# An antibody against a Campylobacter thiamin biosynthesis protein

A phenylalanine lies on the last strand of this Campylobacter thiamin biosynthesis protein, just ahead of a tail of glycines. The starting binder, an antibody Fv, surrounded it with side chains from both VH and VL. All structures and binding outcomes here came from computation, and none was measured.

Target: MINISVNSNIVSVKENTNLRYWLEQNGYKMDFIAVEIGGEIVKKQDWDSFLLRDGLSIEIVEFVGGG

Starting Fv: VH: QVQLQESGPGLVKPSETLSLTCTVSGGSSVSSRSVWGWIRQPPGKGLEWIGSIFLYVLTFYNPSLKSRVTISVDTSKNQFSLKMNSMTAADTAVYYCARLRLRLDRTTKKARLRYFDYWGQGTLVTVSS VL: QSALTQPPSVSGAPGQRVAISCTGSSANVDIGDNLHWYQQLPRTAPKLLIYGGNKRPSGVPDRFSGSQSGTSASLVITGLQPEDEADYFCQSEIPEHPVLVFGTGTKVTVL

Folding the sequences together gives this model.
Amino acid sequence: MINISVNSNIVSVKENTNLRYWLEQNGYKMDFIAVEIGGEIVKKQDWDSFLLRDGLSIEIVEFVGGG
Amino acid sequence: QVQLQESGPGLVKPSETLSLTCTVSGGSSVSSRSVWGWIRQPPGKGLEWIGSIFLYVLTFYNPSLKSRVTISVDTSKNQFSLKMNSMTAADTAVYYCARLRLRLDRTTKKARLRYFDYWGQGTLVTVSS
Amino acid sequence: QSALTQPPSVSGAPGQRVAISCTGSSANVDIGDNLHWYQQLPRTAPKLLIYGGNKRPSGVPDRFSGSQSGTSASLVITGLQPEDEADYFCQSEIPEHPVLVFGTGTKVTVL
């Protein structure tokens, strides 16, 4: 298990968890999010190959509709 | 103060691709946490949102136009662009670029698109053979 | 289609009150802060007039106000002046998706 920060919240995940997999398991709408790790944007095309590591700082902005 | 200026051809032939560029100046960056949008208005008619782009990577499109629209950013020139394929006479309009504001919940990091606060002057694009 | 419908035109004499409705299905009309209004003077770009239902940007006179009743929103102009002759558009966001929609537009004529 490793610890990462997601939107300033500490989350425990298994080592080498794939970013796309983690986003899907946590219910993010893939077409309406932007992901920034360590101050850099991680483009959607790179999510499949990005492995989560201990101590990463992840910022996710999710756009929602009205309502 | 943010300023936006559209540029591109005023005349496009039927079936060809429109390419427009919006240059952003006045201290704002296209790679900032702002949203940048394109809106059009056929002569004598209403406004139609075409699409928008956030943080140079996340695009939102009008579903009726999505199949033929691409919005992109050139950070080196502080510009964002519109490409629209398969132009027809019905696409004749004044095209505007504009800044779209968002509301971000700082706790949940959920965001909503809001309103356009700065507009370019618009550029007429005529589709004619 | 989730259009926001506005009357095509309204008119009034100088000093009068006019109101412009913006109507959609209940799914499209957001009570409170998701409805916005733009003024478009002849041959110019639109300009933000009212945001968040009833808030005025700096420089917009207080004779412009927004209100809502049920599934309809209104832009109200009191003390109508000749320079208010313009096109007016409402704008909101479709629920569930980050998709924007403009109203059909209203021409205000000052008699």

Numbering is sequential along each chain rather than by an antibody scheme. Binder residues carry VH or VL, and unlabelled residues belong to the target. Each design was built on and compared with the reference, meaning the best design up to that point.

## The hydrophobic face around F63

Design 1 combined VH L102T/A111Y with VL P98N. All three original residues touched F63; VL P98 also met F32, and VH A111 formed backbone hydrogen bonds with E62 and V64. Together, the swaps were predicted to impair binding. The tyrosine kept those bonds and reached V61, but VL N98 traded F63 for a hydrogen bond to the V64 backbone, and VH K109 lost its salt bridge to E59. More polar surroundings may have suited F63 poorly.

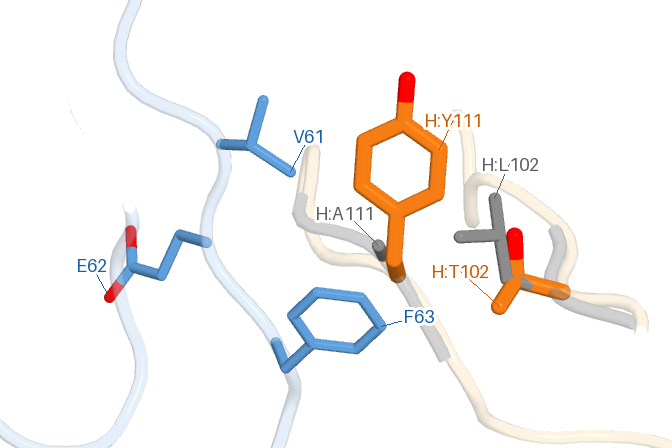
VH A111Y and L102T near V61, E62 and F63, with old side chains gray, new ones orange and target residues blue. In every panel, a dashed line is a polar contact in that particular model; the discussion ignores those that don't recur across predictions.

Design 2 made VH F54L/Y56H/L58F in CDR-H2. VH F54 had rested against A34, V61 and F63, VH Y56 against I41, and VH L58 against F32, I33 and F63. After these swaps, the binder showed a large loss in predicted affinity. VH L54 kept only F63, VH H56 made no lasting contact, and VH F58 left both target phenylalanines for I33, A34 and I41. Exchanging leucine and phenylalanine preserved hydrophobicity but apparently spoiled the fit.

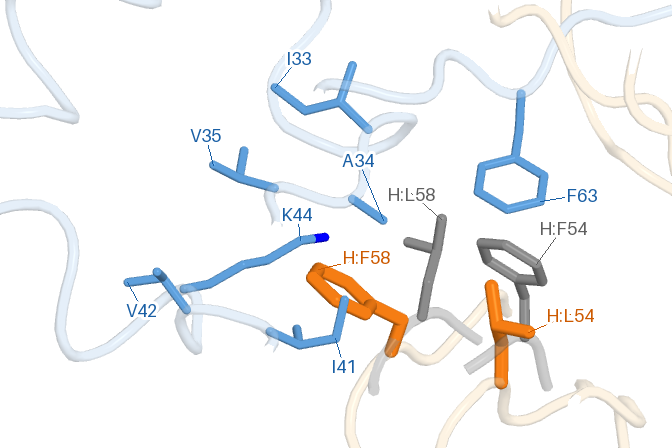
VH L58F and F54L near I33, A34, I41 and F63.

Design 3 carried VH R33S/L55G/Y56F. The arginine had formed a salt bridge with E36, while the other two lay against I41. For this variant, binding was expected to be weaker than the reference's. None of the replacements held the target steadily, so losing a charge pair and part of the cover over I41 was the likely cost.

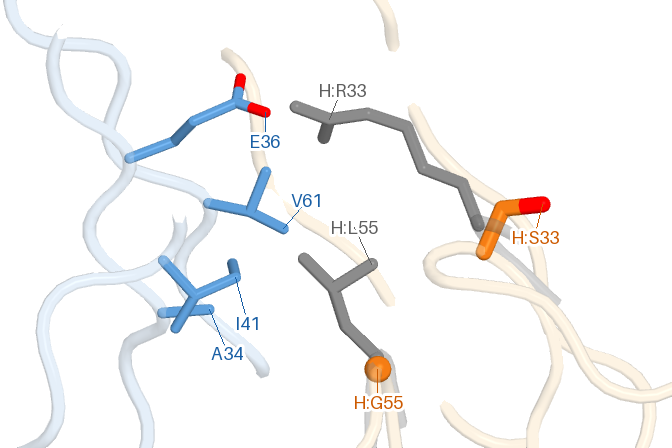
VH R33S and L55G near A34, E36, I41 and V61.

Design 4 joined VH F54M/A111W to VL H97L. The VH residues both contacted F63, the alanine also pairing with the target backbone, whereas VL H97 only grazed F32 and G65. These swaps were predicted to impair binding severely. No reliable complex emerged, leaving no contacts to explain the result, although tryptophan may have been too bulky beside the strand.

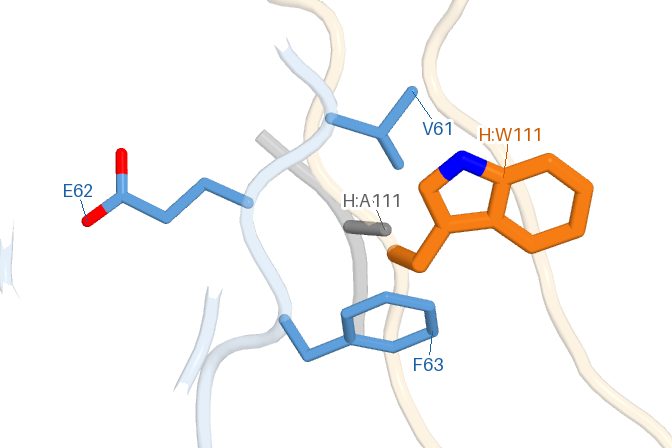
VH A111W beside V61, E62 and F63.

Design 5 paired VH L55I, at a contact with I41, and VL P98D, at a contact with F32 and F63. Predicted affinity fell far below the reference's. Again the binder could not be placed with confidence. Putting a carboxylate against aromatic rings, while giving up proline's rigidity, seemed a likelier cause than exchanging leucine for its isomer.

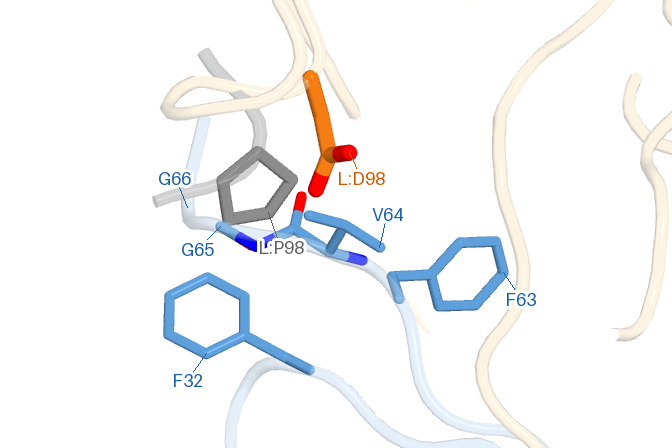
VL P98D near F32, F63 and residues V64 to G66.

Design 6 made VH V57T/L102I, where the valine had touched I41 and K43 and the leucine F63. Binding was expected to be on par with the reference's, which stayed in place. Threonine kept I41 but not K43, and isoleucine kept F63. Preserving side-chain size probably made both swaps tolerable.

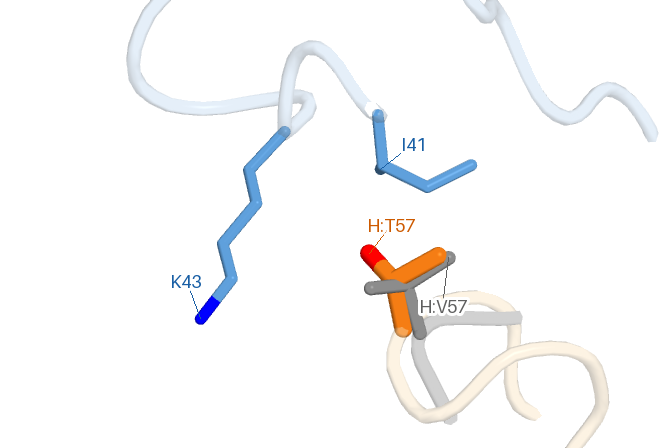
VH V57T beside I41 and K43.

Design 7 carried VH L58M/K110Y. The leucine had lain against F32, I33 and F63, and the lysine had just brushed E62 and V64. In this binder, the pair was predicted to impair binding greatly. The tyrosine settled onto E62 and V64, but the methionine missed I33, and neighbouring CDR-H2 residues let go of F32, A34 and K43. That loosening of the loop probably outweighed the added packing.

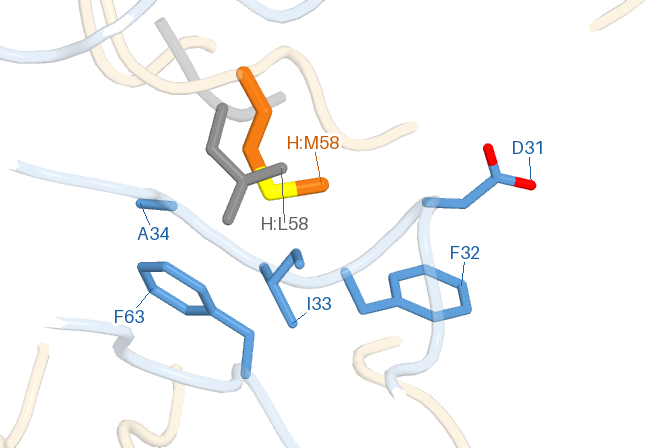
VH L58M near F32, I33, A34 and F63.

## The CDR3 loops along the strand and tail

Design 8 combined VH L104V with VL H97E, replacing marginal contacts with V61 and with F32 and G65, respectively. The binder showed parity with the reference in predicted affinity and was not kept. The valine lost touch with the target, and the glutamate only skimmed G65 and G66. New VL contacts with V64 and G66 may have offset the loss of the salt bridge to E59.

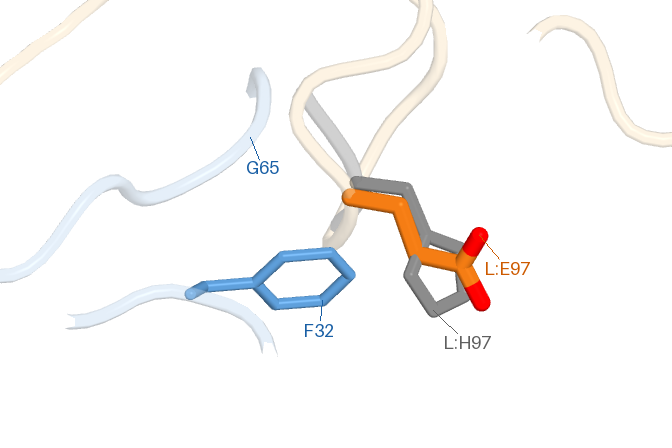
VL H97E near F32 and G65.

Design 9 made VH K109R and VL D33S/I94G. The lysine had touched N7, paired its charge with E59 and hydrogen-bonded to the E62 backbone. VL D33 had no steady partner, and VL I94 grazed G65 and G66. Expected binding was about equal to the reference's, so the swaps were dropped. Arginine reproduced the lysine's contacts, as its similar charge and reach would suggest. VL G94 and P95 gained backbone bonds to G66 and G67, while VH R112 left V64, with no evident net benefit.

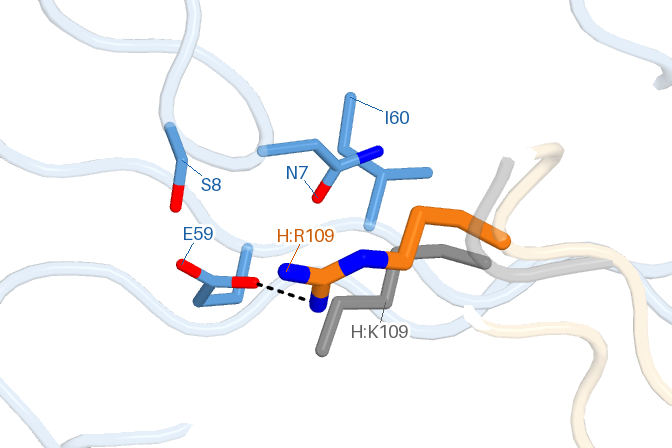
VH K109R near N7, S8, E59 and I60.

Design 10 paired VH S29V, at a position with no stable contact, and VL H97I, at the light contact with F32 and G65. These swaps were predicted to improve binding, and the design became the reference. VL I97 packed against F32 and VL P98 reached V64, although VH R33 lost E36 and VH L55 lost I41. Since the new valine stayed clear of the target, the likelier source of the gain was isoleucine covering the aromatic ring, which neither histidine nor glutamate had done well.

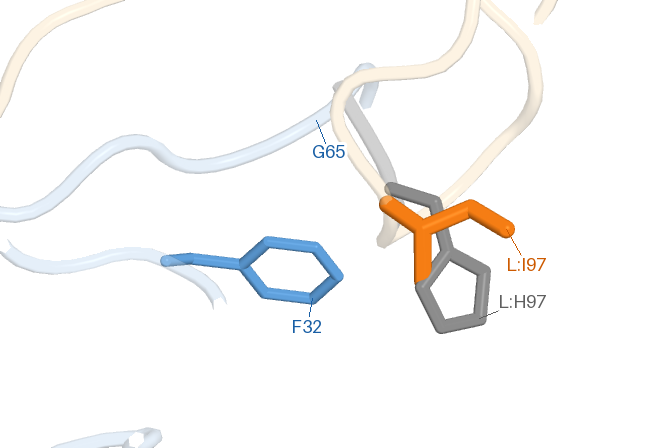
VL H97I near F32 and G65.

## From CDR-H2 across to the glycine tail

Design 11 made VH F54R/V57T/L58F. In the new reference, these positions touched A34 and F63, I41 and K43, and F32, I33 and F63, respectively. The result was a large loss in predicted affinity. The arginine found no stable partner, the threonine shifted to A34, and the phenylalanine kept only F63. VH V57T had been tolerated in design 6, so suspicion fell on the charge and the extra ring introduced over the hydrophobic face.

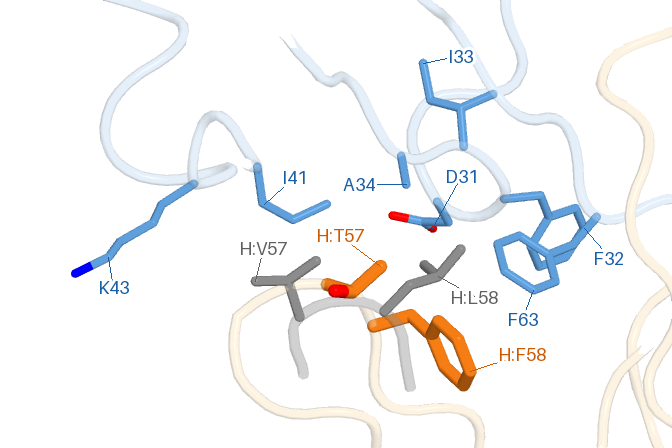
VH L58F and V57T near F32, I33, A34, I41, K43 and F63.

Design 12 combined VH S32R/R112E with VL P95K. The serine had no steady contact, the arginine lay on V64 and G65 and bonded to the G65 backbone, and the proline grazed G66. Binding was expected to be stronger than the reference's, and all three swaps were carried forward. VH R32 restored a salt bridge to E36, though VH E112 barely reached G65. VL K95 lay along G66 and G67, whose backbones gained hydrogen bonds from VL E93 and D30, respectively. Glycine leaves its backbone accessible, so a closer hold on the tail plausibly helped alongside the charge pair.

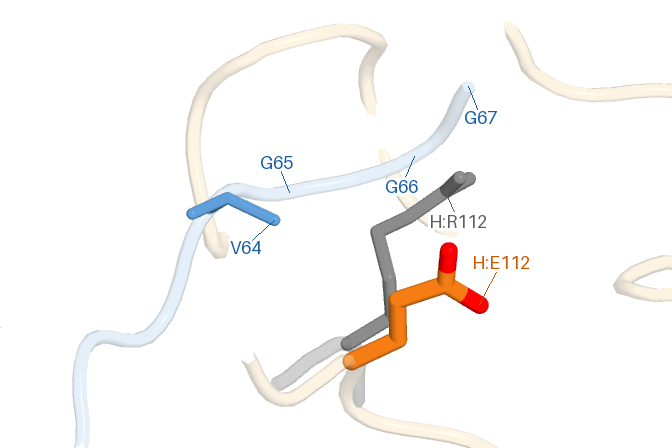
VH R112E beside V64, G65, G66 and G67.

Design 13 carried VH K109L/A111D and VL E96Y. VH K109 had engaged N7, E59 and E62, VH A111 had paired with the strand beside F63, and VL E96 had backbone bonds to K29 and G66. The swaps were predicted to impair binding severely. No trustworthy arrangement was found, so the cause remained open. An aspartate next to hydrophobic F63 and acidic E62 was one plausible culprit.

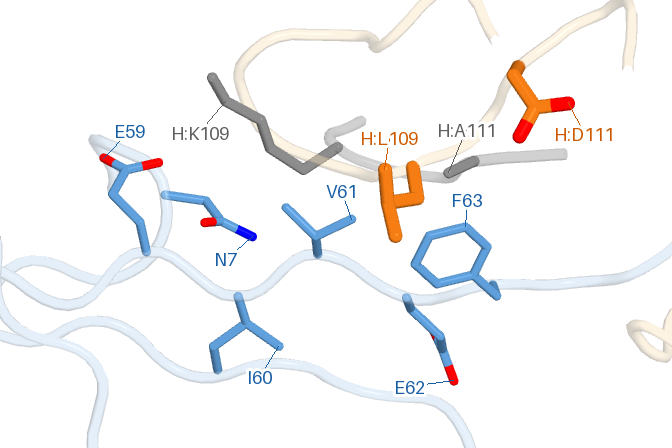
VH K109L and A111D, laid onto the reference's pose, near N7 and residues E59 to F63.

## The aromatic patch and its borders

Design 14 made VH F54L/L102F/E112Y. VH F54 had contacted A34 and F63, VH L102 had touched F63, and VH E112 had skimmed G65. The binder showed a loss in predicted affinity. The new phenylalanine kept F63 and the tyrosine reached V64, but VH L54 lost A34, as in design 2, and VH Y56 left I41. Leucine was probably too small to stand in for the ring at VH 54.

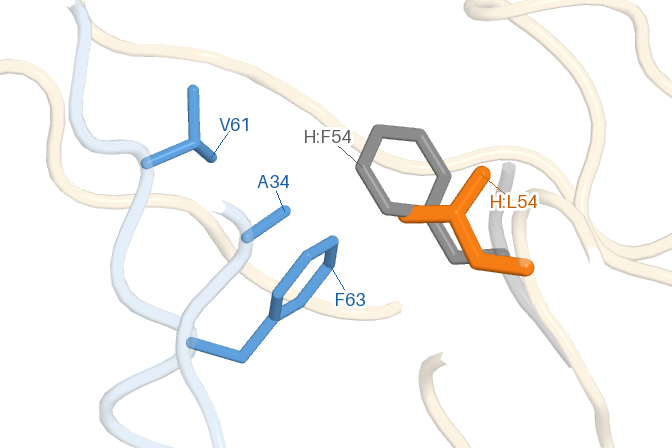
VH F54L near A34, V61 and F63.

Design 15 carried VH F60L/R106E/K109G. The phenylalanine had rested on F32 and F63, the arginine had no steady partner, and the lysine held N7, E59 and the E62 backbone. Expected binding was stronger, making this the reference. VH L60 kept both aromatic contacts, VH E106 grazed N7, and VH G109 retained only the backbone bond, showing that the E59 salt bridge was dispensable here. VH V35 now reached F63, and VH F54 and L104 reached V61. Smaller side chains may have let the surfaces close together, though no swap was tested alone.

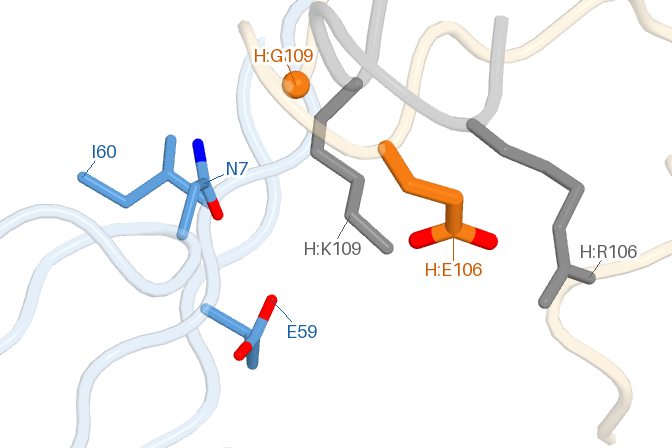
VH K109G and R106E near N7, E59 and I60.

Design 16 made VH Y56W/L58W/L60T. The tyrosine had touched I41, both leucines had covered F32 and F63, and VH L58 had also met I33 and A34. These swaps were predicted to impair binding greatly. VH W56 kept I41, and VH W58 traded A34 for a hydrogen bond to the D31 backbone. However, VH T60 lost contact, VH V35 left F63, and VL I97 left F32. A bulky ring beside a small polar residue probably broke up the packing.

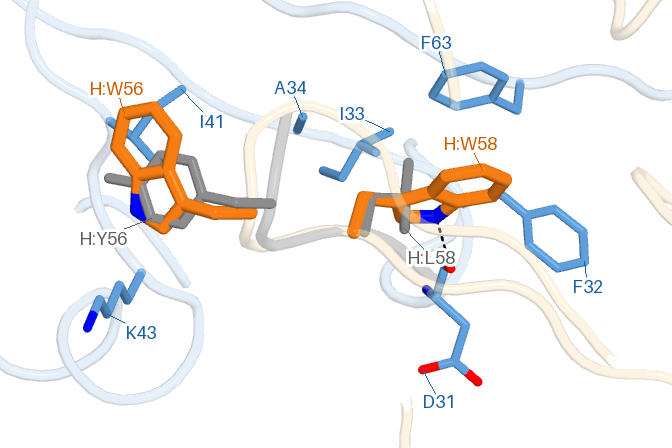
VH L58W and Y56W near residues D31 to A34, I41, K43 and F63.

Design 17 paired VH E112S with VL E96H. The VH glutamate had grazed G65 and G67, while the VL one had backbone bonds to K29 and G66. Predicted affinity was level with the reference's, which was retained. The serine still brushed G65 and the histidine kept the G66 bond, although the K29 bond and the packing of VL D30 on G67 disappeared. Neither acidic side chain seemed essential.

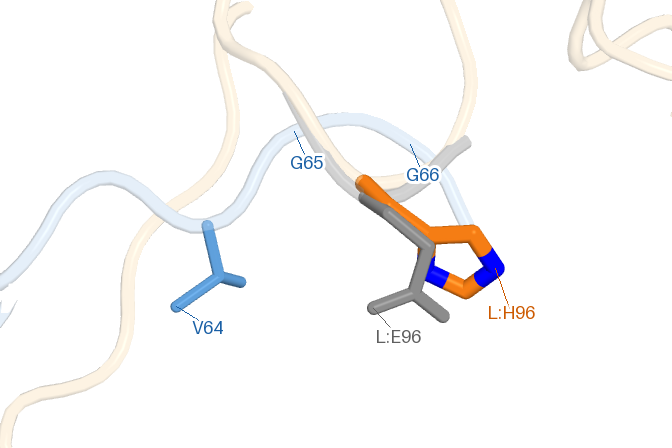
VL E96H beside V64, G65 and G66.

## The whole interface

Design 15 was the best overall, with a confidently modelled interface and predicted binding far better than the start's. It carried VH S29V/S32R/F60L/R106E/K109G/R112E and VL P95K/H97I.

Its sequence: VH: QVQLQESGPGLVKPSETLSLTCTVSGGSVVSRRSVWGWIRQPPGKGLEWIGSIFLYVLTLYNPSLKSRVTISVDTSKNQFSLKMNSMTAADTAVYYCARLRLRLDETTGKAELRYFDYWGQGTLVTVSS VL: QSALTQPPSVSGAPGQRVAISCTGSSANVDIGDNLHWYQQLPRTAPKLLIYGGNKRPSGVPDRFSGSQSGTSASLVITGLQPEDEADYFCQSEIKEIPVLVFGTGTKVTVL

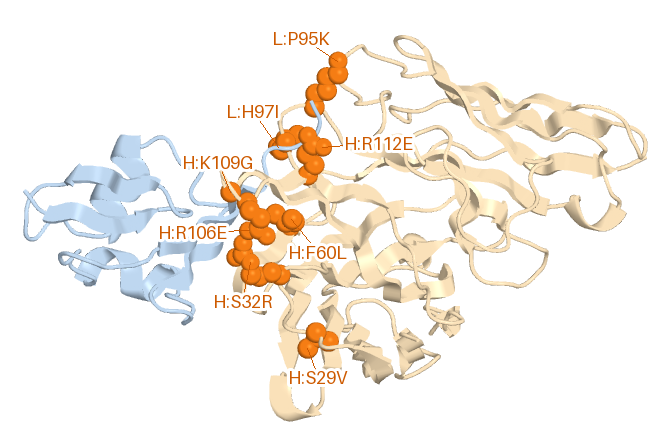
The final complex, with the target pale blue, the binder pale orange and side chains differing from the start as orange spheres.

The predictions favored close hydrophobic packing around F63 and F32: phenylalanine at VH 54, leucine at VH 58 and 60, leucine or isoleucine at VH 102, isoleucine at VL 97 and proline at VL 98. Every design that replaced VH F54, VH L58, VH A111 or VL P98 fared worse, though always with other swaps present.

Around that core, they favored nonpolar cover of I41 by VH 55 to 57 and an arginine from CDR-H1 facing E36. Backbone bonds held the strand at E62 and V64, with small residues at VH 109 and 111 in the best design, and VL loops held the glycine tail. VH 112 and VL 96 tolerated other polar side chains. The swaps to avoid were those that put charges against the aromatic patch, added large rings at VH 58 or 111, or shortened side chains until they no longer reached it.